# Mutating a minibinder at its interface with a lipoprotein

We began with a helical minibinder of 66 residues, lying against a patch of strands and loops on its target, a lipoprotein. Every structure and binding effect here was predicted by computation, and none was measured in a laboratory.

The target: MKKVLLTIPILIILLSGCSNNDIYGSWEVVDNKNGECPVYYKFETVVKKENKEEIVQNLVEMQTTKNKDDLYKGSFVKNSNVYHIDYGNSFTSDQTLKVADGTLNVYFLTAEKLCTYKKK

The starting design: NPPPTSAEKFAKYREVRRLARQAQRRAGPGSDSPLGRRARSIEKIAPMMRYESLSAAEAELRRRLA

Predicted complex (target, then binder):
């Protein structure tokens, strides 16, 4: 029992990594910049257990307009601060996401465009 | 082949946007034709697209405009 003094600090470090889930939830655009910013995002993670393993599905919903017919559903993979989203039908996106003070900032790497969102 | 540079990515984005606007003009502003609807959709999503998606959209728009 006394030989595991370093174990407690390791567990604390692992728990500190959970802040990366602060992008989750539903977000509404602050300024759609003449329709160049999506008006809505939702990020969520679904965890499934299959054959003694956890399978994580990272899901996103996005609307380009207030019309719900303009809804896109996809999955994402995170690499550092860059999120790669696949909406299917040859529509994929690269963007950075940063949450600060209840605000989500989405930067589209190819178009070099910043879009800002508040939590719904 | 080397990956596209940031300048090449941005240039592709601008070209797709230009072609999408051209297709909308051909279809008529606000048109409900298949070309008009598709071109408006492409213009809306182009800022989010990565290079490969933009290349596919460019090819589609050029084919429809030919």
């Amino acid at each position: 029992m006394k030989k595991v003094l370093l174990t407690i600090p390791i567990l604390i470090i692992l728990l500190s990594g959970c802040s990366n889930n602060d992008i989750y939830g539903s977000w509404e655009v602050v300024d759609n910049k003449n329709g160049e910013c999506p008006v809505y995002y939702k990020f969520e993670t679904v965890v499934k257990k299959e054959n003694k393993e956890e399978i994580v599905q990272n899901l996103v919903e996005m609307q380009t307009t207030k019309n719900k017919d303009d809804l896109y559903k996809g999955s994402f993979v995170k690499n550092s601060n860059v999120y790669h989203i696949d909406y299917g039908n040859s529509f994929t996106s690269d963007q950075t996401l940063k949450v600060a003070d209840g605000t989500l900032n989405v930067y589209f790497l190819t178009a070099e465009k910043l879009c800002t969102y508040k939590k719904k | 082949n080397p990956p596209p540079t940031s300048a090449e990515k941005f240039a592709k984005y601008r070209e797709v946007r230009r072609l999408a606007r051209q297709a909308q003009r051909r279809a008529g502003p606000g048109s409900d034709s298949p070309l008009g609807r598709r071109a408006r959709s492409i213009e809306k999503i182009a800022p989010m697209m990565r290079y490969e998606s933009l290349s596919a959209a460019e090819a589609e728009l050029r084919r429809r405009l030919a």

On the binder's first helix, Phe10 and Tyr13 rested against target Ala111. On the second, Ser41 hydrogen-bonded to target Tyr72, Lys44 lay against target Thr65, and Ile45 covered target Tyr72 and Phe91. Binder Met48 reached in among the target's Pro38, Met62, Phe91 and Phe108. Further along, loop residue Arg50 engaged target Thr92 and Asp94, and Ser53, on the third helix, hydrogen-bonded to target Ser90 and Thr92.

All mutations were in the binder. Each mutant was built from, and compared with, the best design so far, which I will call the reference.

## Ser6Gln and Ser41Gln

For Ser6Gln with Ser41Gln, the model expected binding to rise sharply. Ser6, on the first helix, had lacked a steady partner, whereas glutamine hydrogen-bonded to target Glu112 and the backbone of target Leu109 and Thr110. Position 41 kept its bond to target Tyr72. The new contacts suggested position 6 as the source, though the mutations were not separated. Both went into the reference.

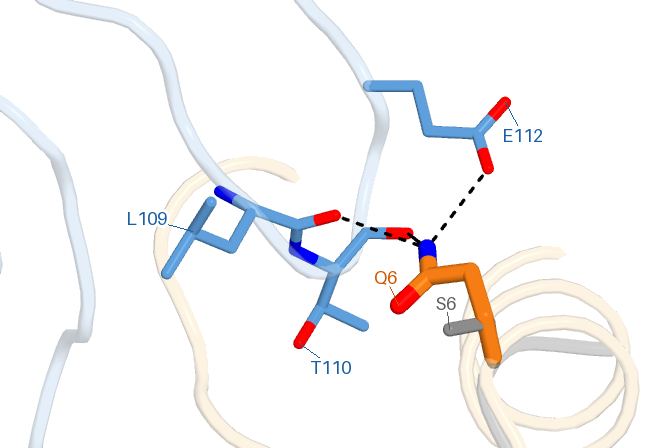
Ser6Gln beside target Leu109, Thr110 and Glu112, with the old side chain gray, the new one orange and target residues blue. Throughout, dashed lines are the polar contacts of just the one model drawn; a bond that most other predictions lack is treated as absent in the text.

## Gln6Asn

When Gln6Asn was introduced, the predicted complex was much weaker. Asparagine offers the same amide on a side chain one carbon shorter. It lost the hydrogen bonds and only grazed target Glu112, so reach seemed to matter. We kept glutamine.

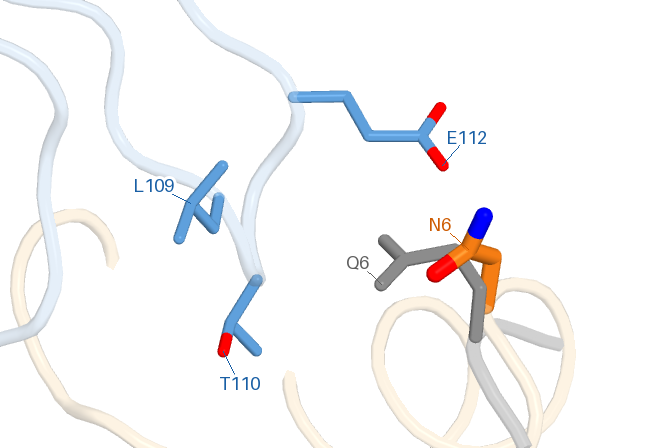
Gln6Asn beside target Leu109, Thr110 and Glu112.

## Phe10Trp and Ser53Val

Phe10Trp with Ser53Val made computed binding far weaker. Binder Phe10 had lain against target Ala111 and Glu112, and Ser53 had bonded to target Ser90 and Thr92. The mutant could not be placed reliably, so its contacts were unknown. Tryptophan's bulk or the loss of serine's hydroxyl could have been responsible, and we kept neither mutation.

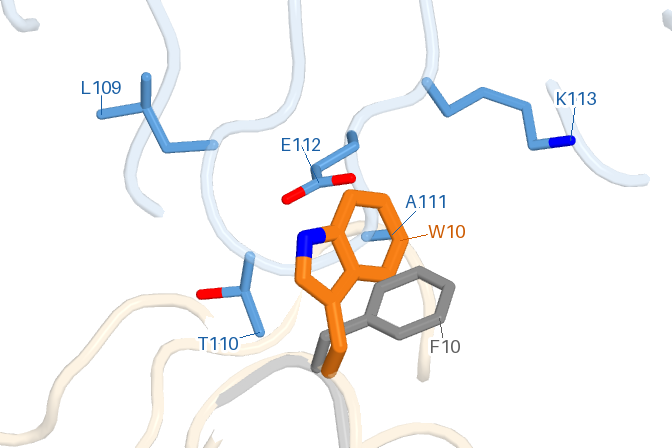
Phe10Trp laid onto the reference's pose, with target residues Leu109 through Lys113.

## Phe10Leu and Gln41Asp

The binder with Phe10Leu and Gln41Asp was expected to bind about as avidly as the reference. Leucine preserved the contacts with target Ala111 and Glu112. Aspartate gave up the bond to target Tyr72 and brought a negative charge near target Asp70. You might expect a penalty for that, and the contacts did not explain its absence. The reference stood.

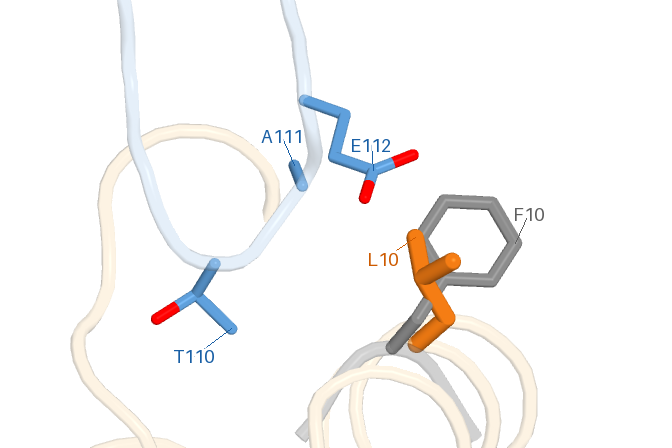
Phe10Leu beside target Thr110, Ala111 and Glu112.

## Tyr13Phe and Ile45Val

For Tyr13Phe with Ile45Val, the model expected binding to fall. These were small trims, a hydroxyl and a carbon. Phe13 still met target Ala111, and Val45 still met target Tyr72 and Phe91. Elsewhere, binder Lys44 gained contact with target Thr64, while binder Phe10 lost target Glu112. Valine may have covered the aromatic rings less fully, or the hydroxyl may have mattered. Both mutations were dropped.

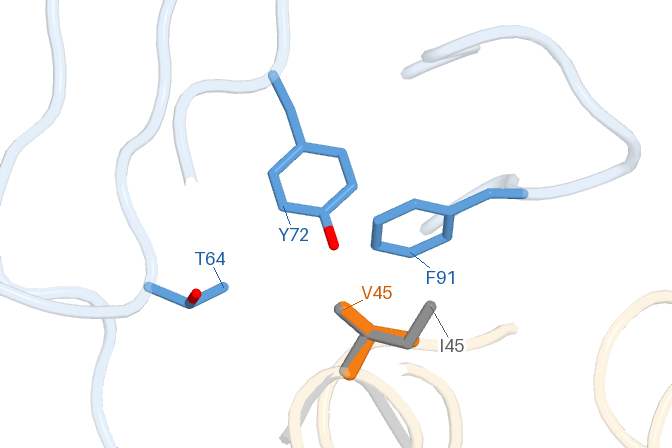
Ile45Val beside target Thr64, Tyr72 and Phe91.

## Ile45Tyr and Arg50Ile

With Ile45Tyr and Arg50Ile in place, the modelled complex was much weaker, and no dependable arrangement emerged. Tyrosine may have crowded target Tyr72 and Phe91, where isoleucine had fitted. At position 50, a nonpolar side chain could not reproduce arginine's salt bridge to target Asp94. We could not apportion the loss, and the reference stayed.

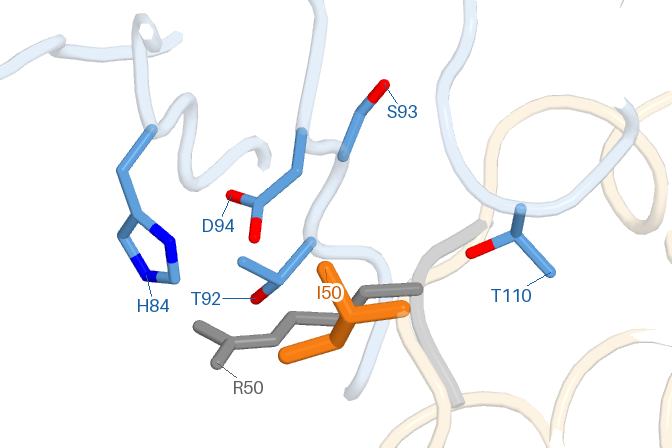
Arg50Ile with target residues including Thr92, Ser93 and Asp94.

## Lys9Gln and Tyr13His

Lys9Gln with Tyr13His made predicted binding far weaker. These first-helix positions had rested on the target loop at Thr110 and Ala111, respectively. Histidine's smaller, more polar ring may have suited alanine's methyl group poorly, but with paired mutations and an uncertain placement, that remained a guess. Neither was carried forward.

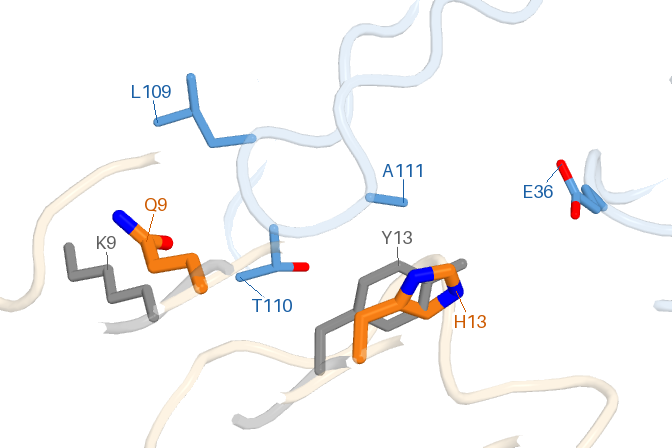
Tyr13His and Lys9Gln with target Glu36, Leu109, Thr110 and Ala111.

## Gln6Ile and Lys44Tyr

The binder with Gln6Ile and Lys44Tyr was expected to bind much less avidly than the reference, and its position on the target was unresolved. Isoleucine's side chain could not make glutamine's hydrogen bonds. Lys44 had touched target Thr65 and formed a salt bridge with target Asp70, which neutral tyrosine could not replace. Either change may have hurt, and we set both aside.

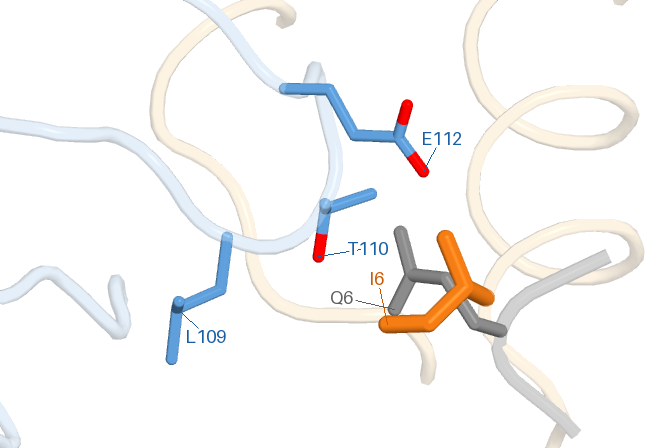
Gln6Ile beside target Leu109, Thr110 and Glu112.

## Phe10Leu

For Phe10Leu alone, the model expected binding to hold. Leucine again lay against target Ala111 and Glu112, while binder Tyr13 picked up target Lys113 and binder Lys44 picked up target Thr64. An aromatic ring therefore seemed unnecessary at position 10. With no clear gain, the reference kept phenylalanine.

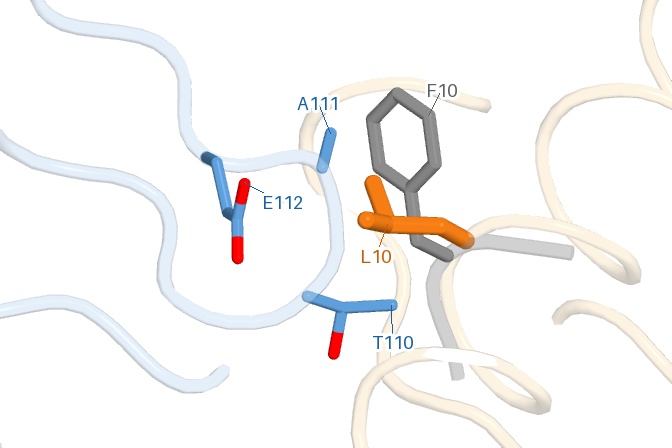
Phe10Leu with target Thr110, Ala111 and Glu112.

## Met48Ile

When Met48Ile was introduced, the computed complex was far weaker. Isoleucine still touched target Pro38, Met62 and Phe108, but lost target Phe91 and the backbone hydrogen bond to target Ser93. Binder Phe10 also slipped off target Glu112. Being hydrophobic was apparently not enough: a shorter side chain, branched near the backbone, probably fitted this pocket poorly. Methionine stayed.

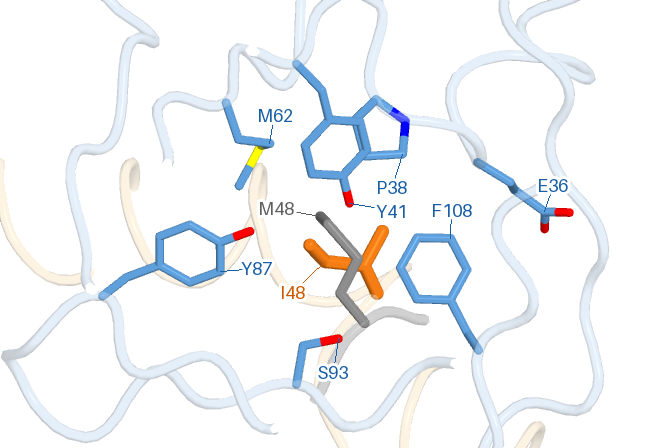
Met48Ile among target residues including Pro38, Met62, Ser93 and Phe108.

## Tyr13His and Lys44Phe

Tyr13His with Lys44Phe made modelled binding much weaker, leaving no trustworthy picture of the contacts. Phenylalanine removed the charge that had paired with target Asp70, and histidine altered the ring facing target Ala111. Both histidine at 13 and an aromatic at 44 had appeared in earlier losses, but never alone. The reference was unchanged.

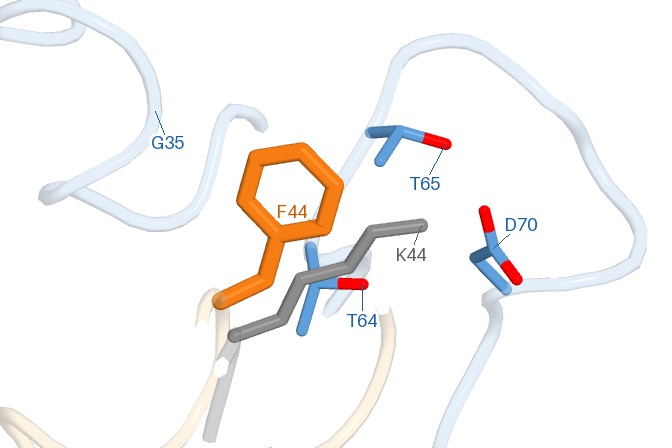
Lys44Phe beside target Gly35, Thr64, Thr65 and Asp70.

## Met48Leu and Tyr51Phe

The binder with Met48Leu and Tyr51Phe was predicted to bind far less avidly than the reference, and could not be positioned with confidence. Tyr51, on the third helix, had only brushed target Thr110, while Met48 had occupied the hydrophobic pocket. That made branched leucine the likelier cause, though unproven. We kept neither.

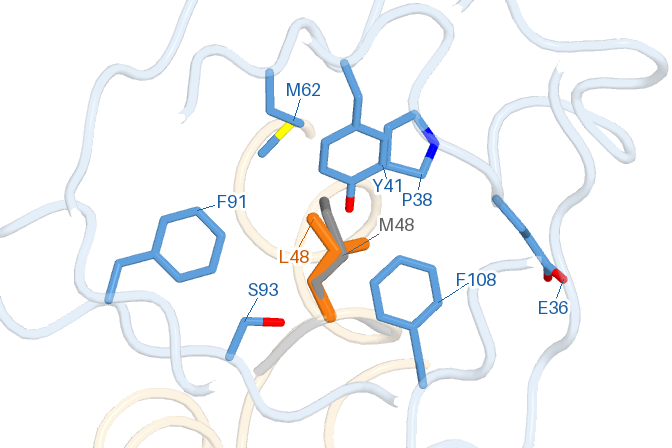
Met48Leu among target residues including Pro38, Met62, Phe91 and Phe108.

## Lys44Arg

For Lys44Arg, the model expected binding to rise. Arginine kept the positive charge and lay across target Thr64 and Thr65, although lysine's salt bridge to target Asp70 disappeared. Its broad guanidinium group may have suited these polar loop residues. Yet lysine had reached Thr64 in other mutants without benefit, so the contacts were an incomplete explanation. Arg44 joined the reference.

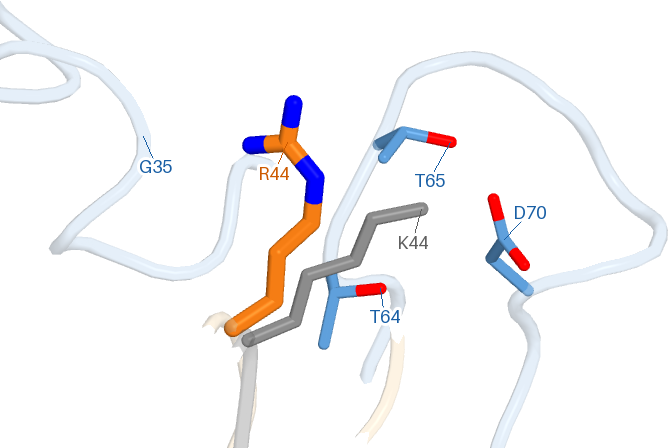
Lys44Arg beside target Gly35, Thr64, Thr65 and Asp70.

## Arg50Thr and Ser53Tyr

With Arg50Thr and Ser53Tyr introduced, the predicted complex was much weaker. Threonine kept the backbone pairing with target Thr92 and added a hydrogen bond to it, but lost the salt bridge to target Asp94. Tyrosine leaned on target Ser90 and Phe91 without serine's hydrogen bonds, a plausible source of the loss.

The effects also spread. Binder Pro47 gained target Lys113, but binder Gln6, Arg17 and Met49 lost their respective links to target Thr110, Glu36 and Phe91. The reference stood.

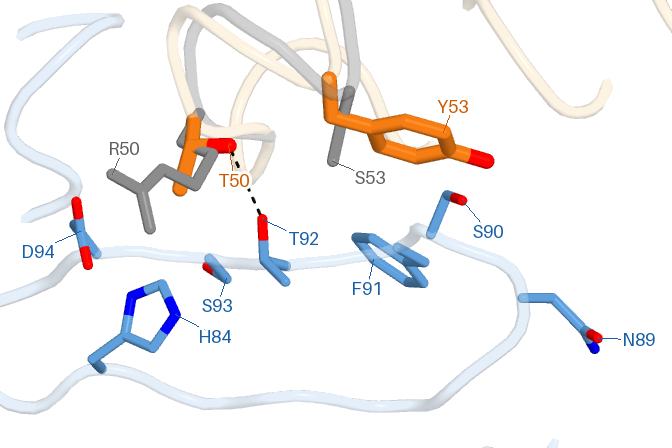
Arg50Thr and Ser53Tyr with target His84 and Asn89 through Asp94.

## Gln6Val and Lys9Tyr

Gln6Val with Lys9Tyr made computed binding far weaker, and the binder's placement became uncertain. Short, nonpolar valine could not supply glutamine's hydrogen bonds, which fitted the asparagine result. A bulky tyrosine where lysine had met target Thr110 may also have contributed. Neither was retained.

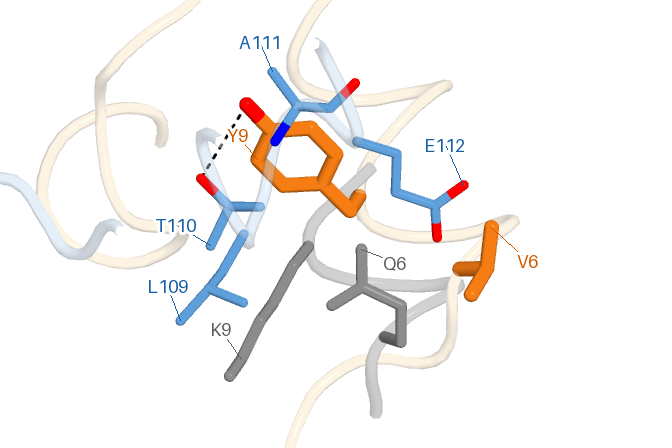
Gln6Val and Lys9Tyr with target Leu109, Thr110, Ala111 and Glu112.

## Lys9Gly and Arg50Ser

The binder with Lys9Gly and Arg50Ser was expected to bind more avidly than the reference. Glycine kept only a faint contact with target Thr110. Serine preserved the backbone pairing with target Thr92, added hydrogen bonds to that residue and nestled against target Ser93. Binder Met48 gained target Thr64, and binder Leu54 gained target Thr110.

Notice what was given up: the salt bridges from binder Arg50 and Arg17 to target Asp94 and Glu36, and binder Gln6's bond to target Thr110. A small hydroxyl side chain may have suited the strand, but similar threonine had been part of a losing pair, and glycine's share was unknown. Both mutations entered the reference.

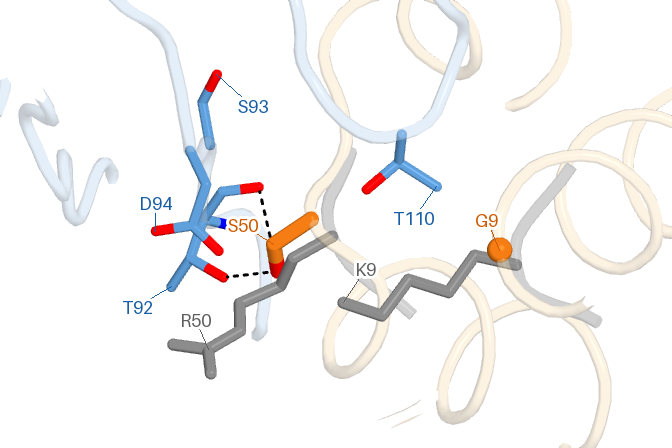
Arg50Ser and Lys9Gly with target Thr92, Ser93, Asp94 and Thr110.

## Tyr51Phe and Leu54His

For Tyr51Phe with Leu54His, the model expected binding to stay about level. Phenylalanine skimmed target Thr110 as tyrosine had, and histidine took over leucine's contact with it. This tolerance on the third helix added to the suspicion that Met48Leu had driven the earlier loss with Tyr51Phe. We left the reference alone.

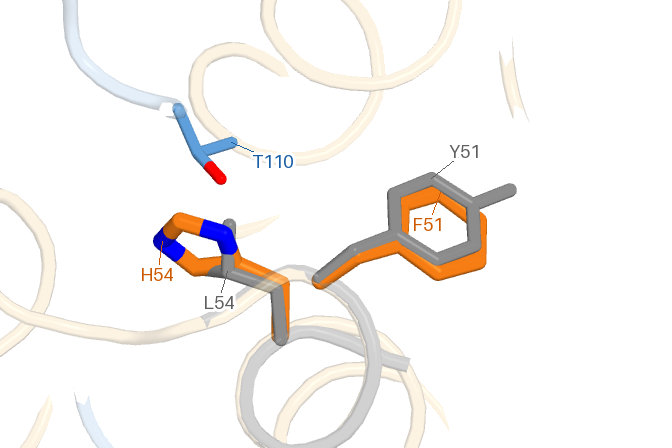
Leu54His and Tyr51Phe beside target Thr110.

## Gln6Arg and Met48Phe

When Gln6Arg and Met48Phe were introduced, the modelled complex was about as tight as before. Arginine traded glutamine's hydrogen bonds for a salt bridge to target Glu112. Phenylalanine lost target Met62 but gained target Glu36 and Cys37, and unlike isoleucine it retained target Phe91 and the backbone bond to target Ser93. Both looked workable, although a gain could have masked a loss. Neither was adopted.

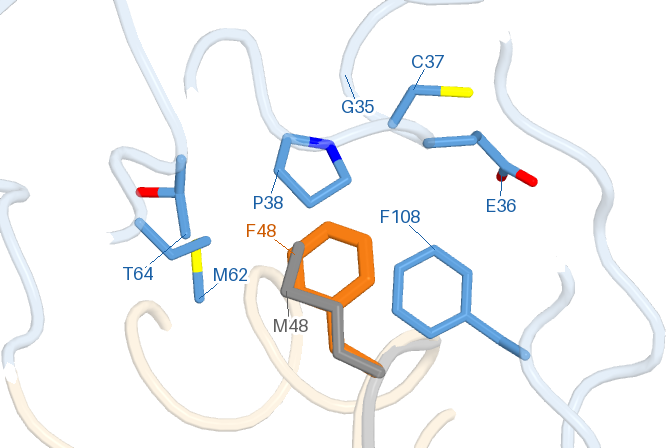
Met48Phe among target residues including Glu36, Cys37, Pro38, Met62 and Phe108.

## Phe10Asp

Phe10Asp left predicted binding essentially unchanged. Aspartate withdrew from target Ala111 and Glu112 and scarcely reached target Thr110. Meanwhile, binder Tyr13 met target Lys113, and binder Tyr51 gained a backbone hydrogen bond to target Thr110. Either these compensated, or position 10 had contributed little. The reference kept phenylalanine.

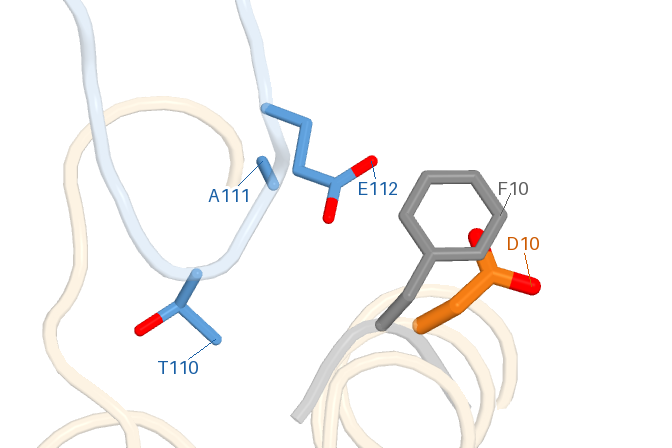
Phe10Asp beside target Thr110, Ala111 and Glu112.

## What this target wanted from a binder

The best design overall carried Ser6Gln, Lys9Gly, Ser41Gln, Lys44Arg and Arg50Ser. It was predicted to bind far better than the start, through a confidently modelled interface.

Its sequence: NPPPTQAEGFAKYREVRRLARQAQRRAGPGSDSPLGRRARQIERIAPMMSYESLSAAEAELRRRLA

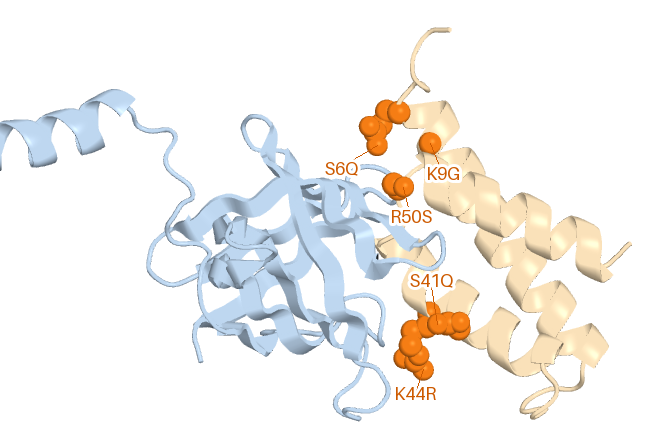
The whole final complex, with the target pale blue, the binder pale orange and side chains that differ from the start as orange spheres.

At the center, the predictions favored hydrophobic cover for target Phe91 and its neighbors, supplied by binder Ile45, Met48 and Met49. Position 48 did well with methionine, and phenylalanine appeared tolerable. Isoleucine was a side chain to avoid there, and probably leucine too.

Around that center, they favored polar side chains of suitable length: glutamine, or possibly arginine, at binder position 6 to reach target Glu112, and arginine at 44 against target Thr64 and Thr65. Serines at binder positions 50 and 53, bonding around target Thr92, and tyrosine at 13 were also favored, though only on evidence from paired mutations. Binder positions 10, 41, 51 and 54 seemed more forgiving.

The predictions argued against short or nonpolar side chains at binder position 6 and, more tentatively, against aromatics at 44, resizing Ile45 or replacing Ser53. They favored a well-filled pocket and hydrogen bonds to the target's backbone, even at the expense of salt bridges.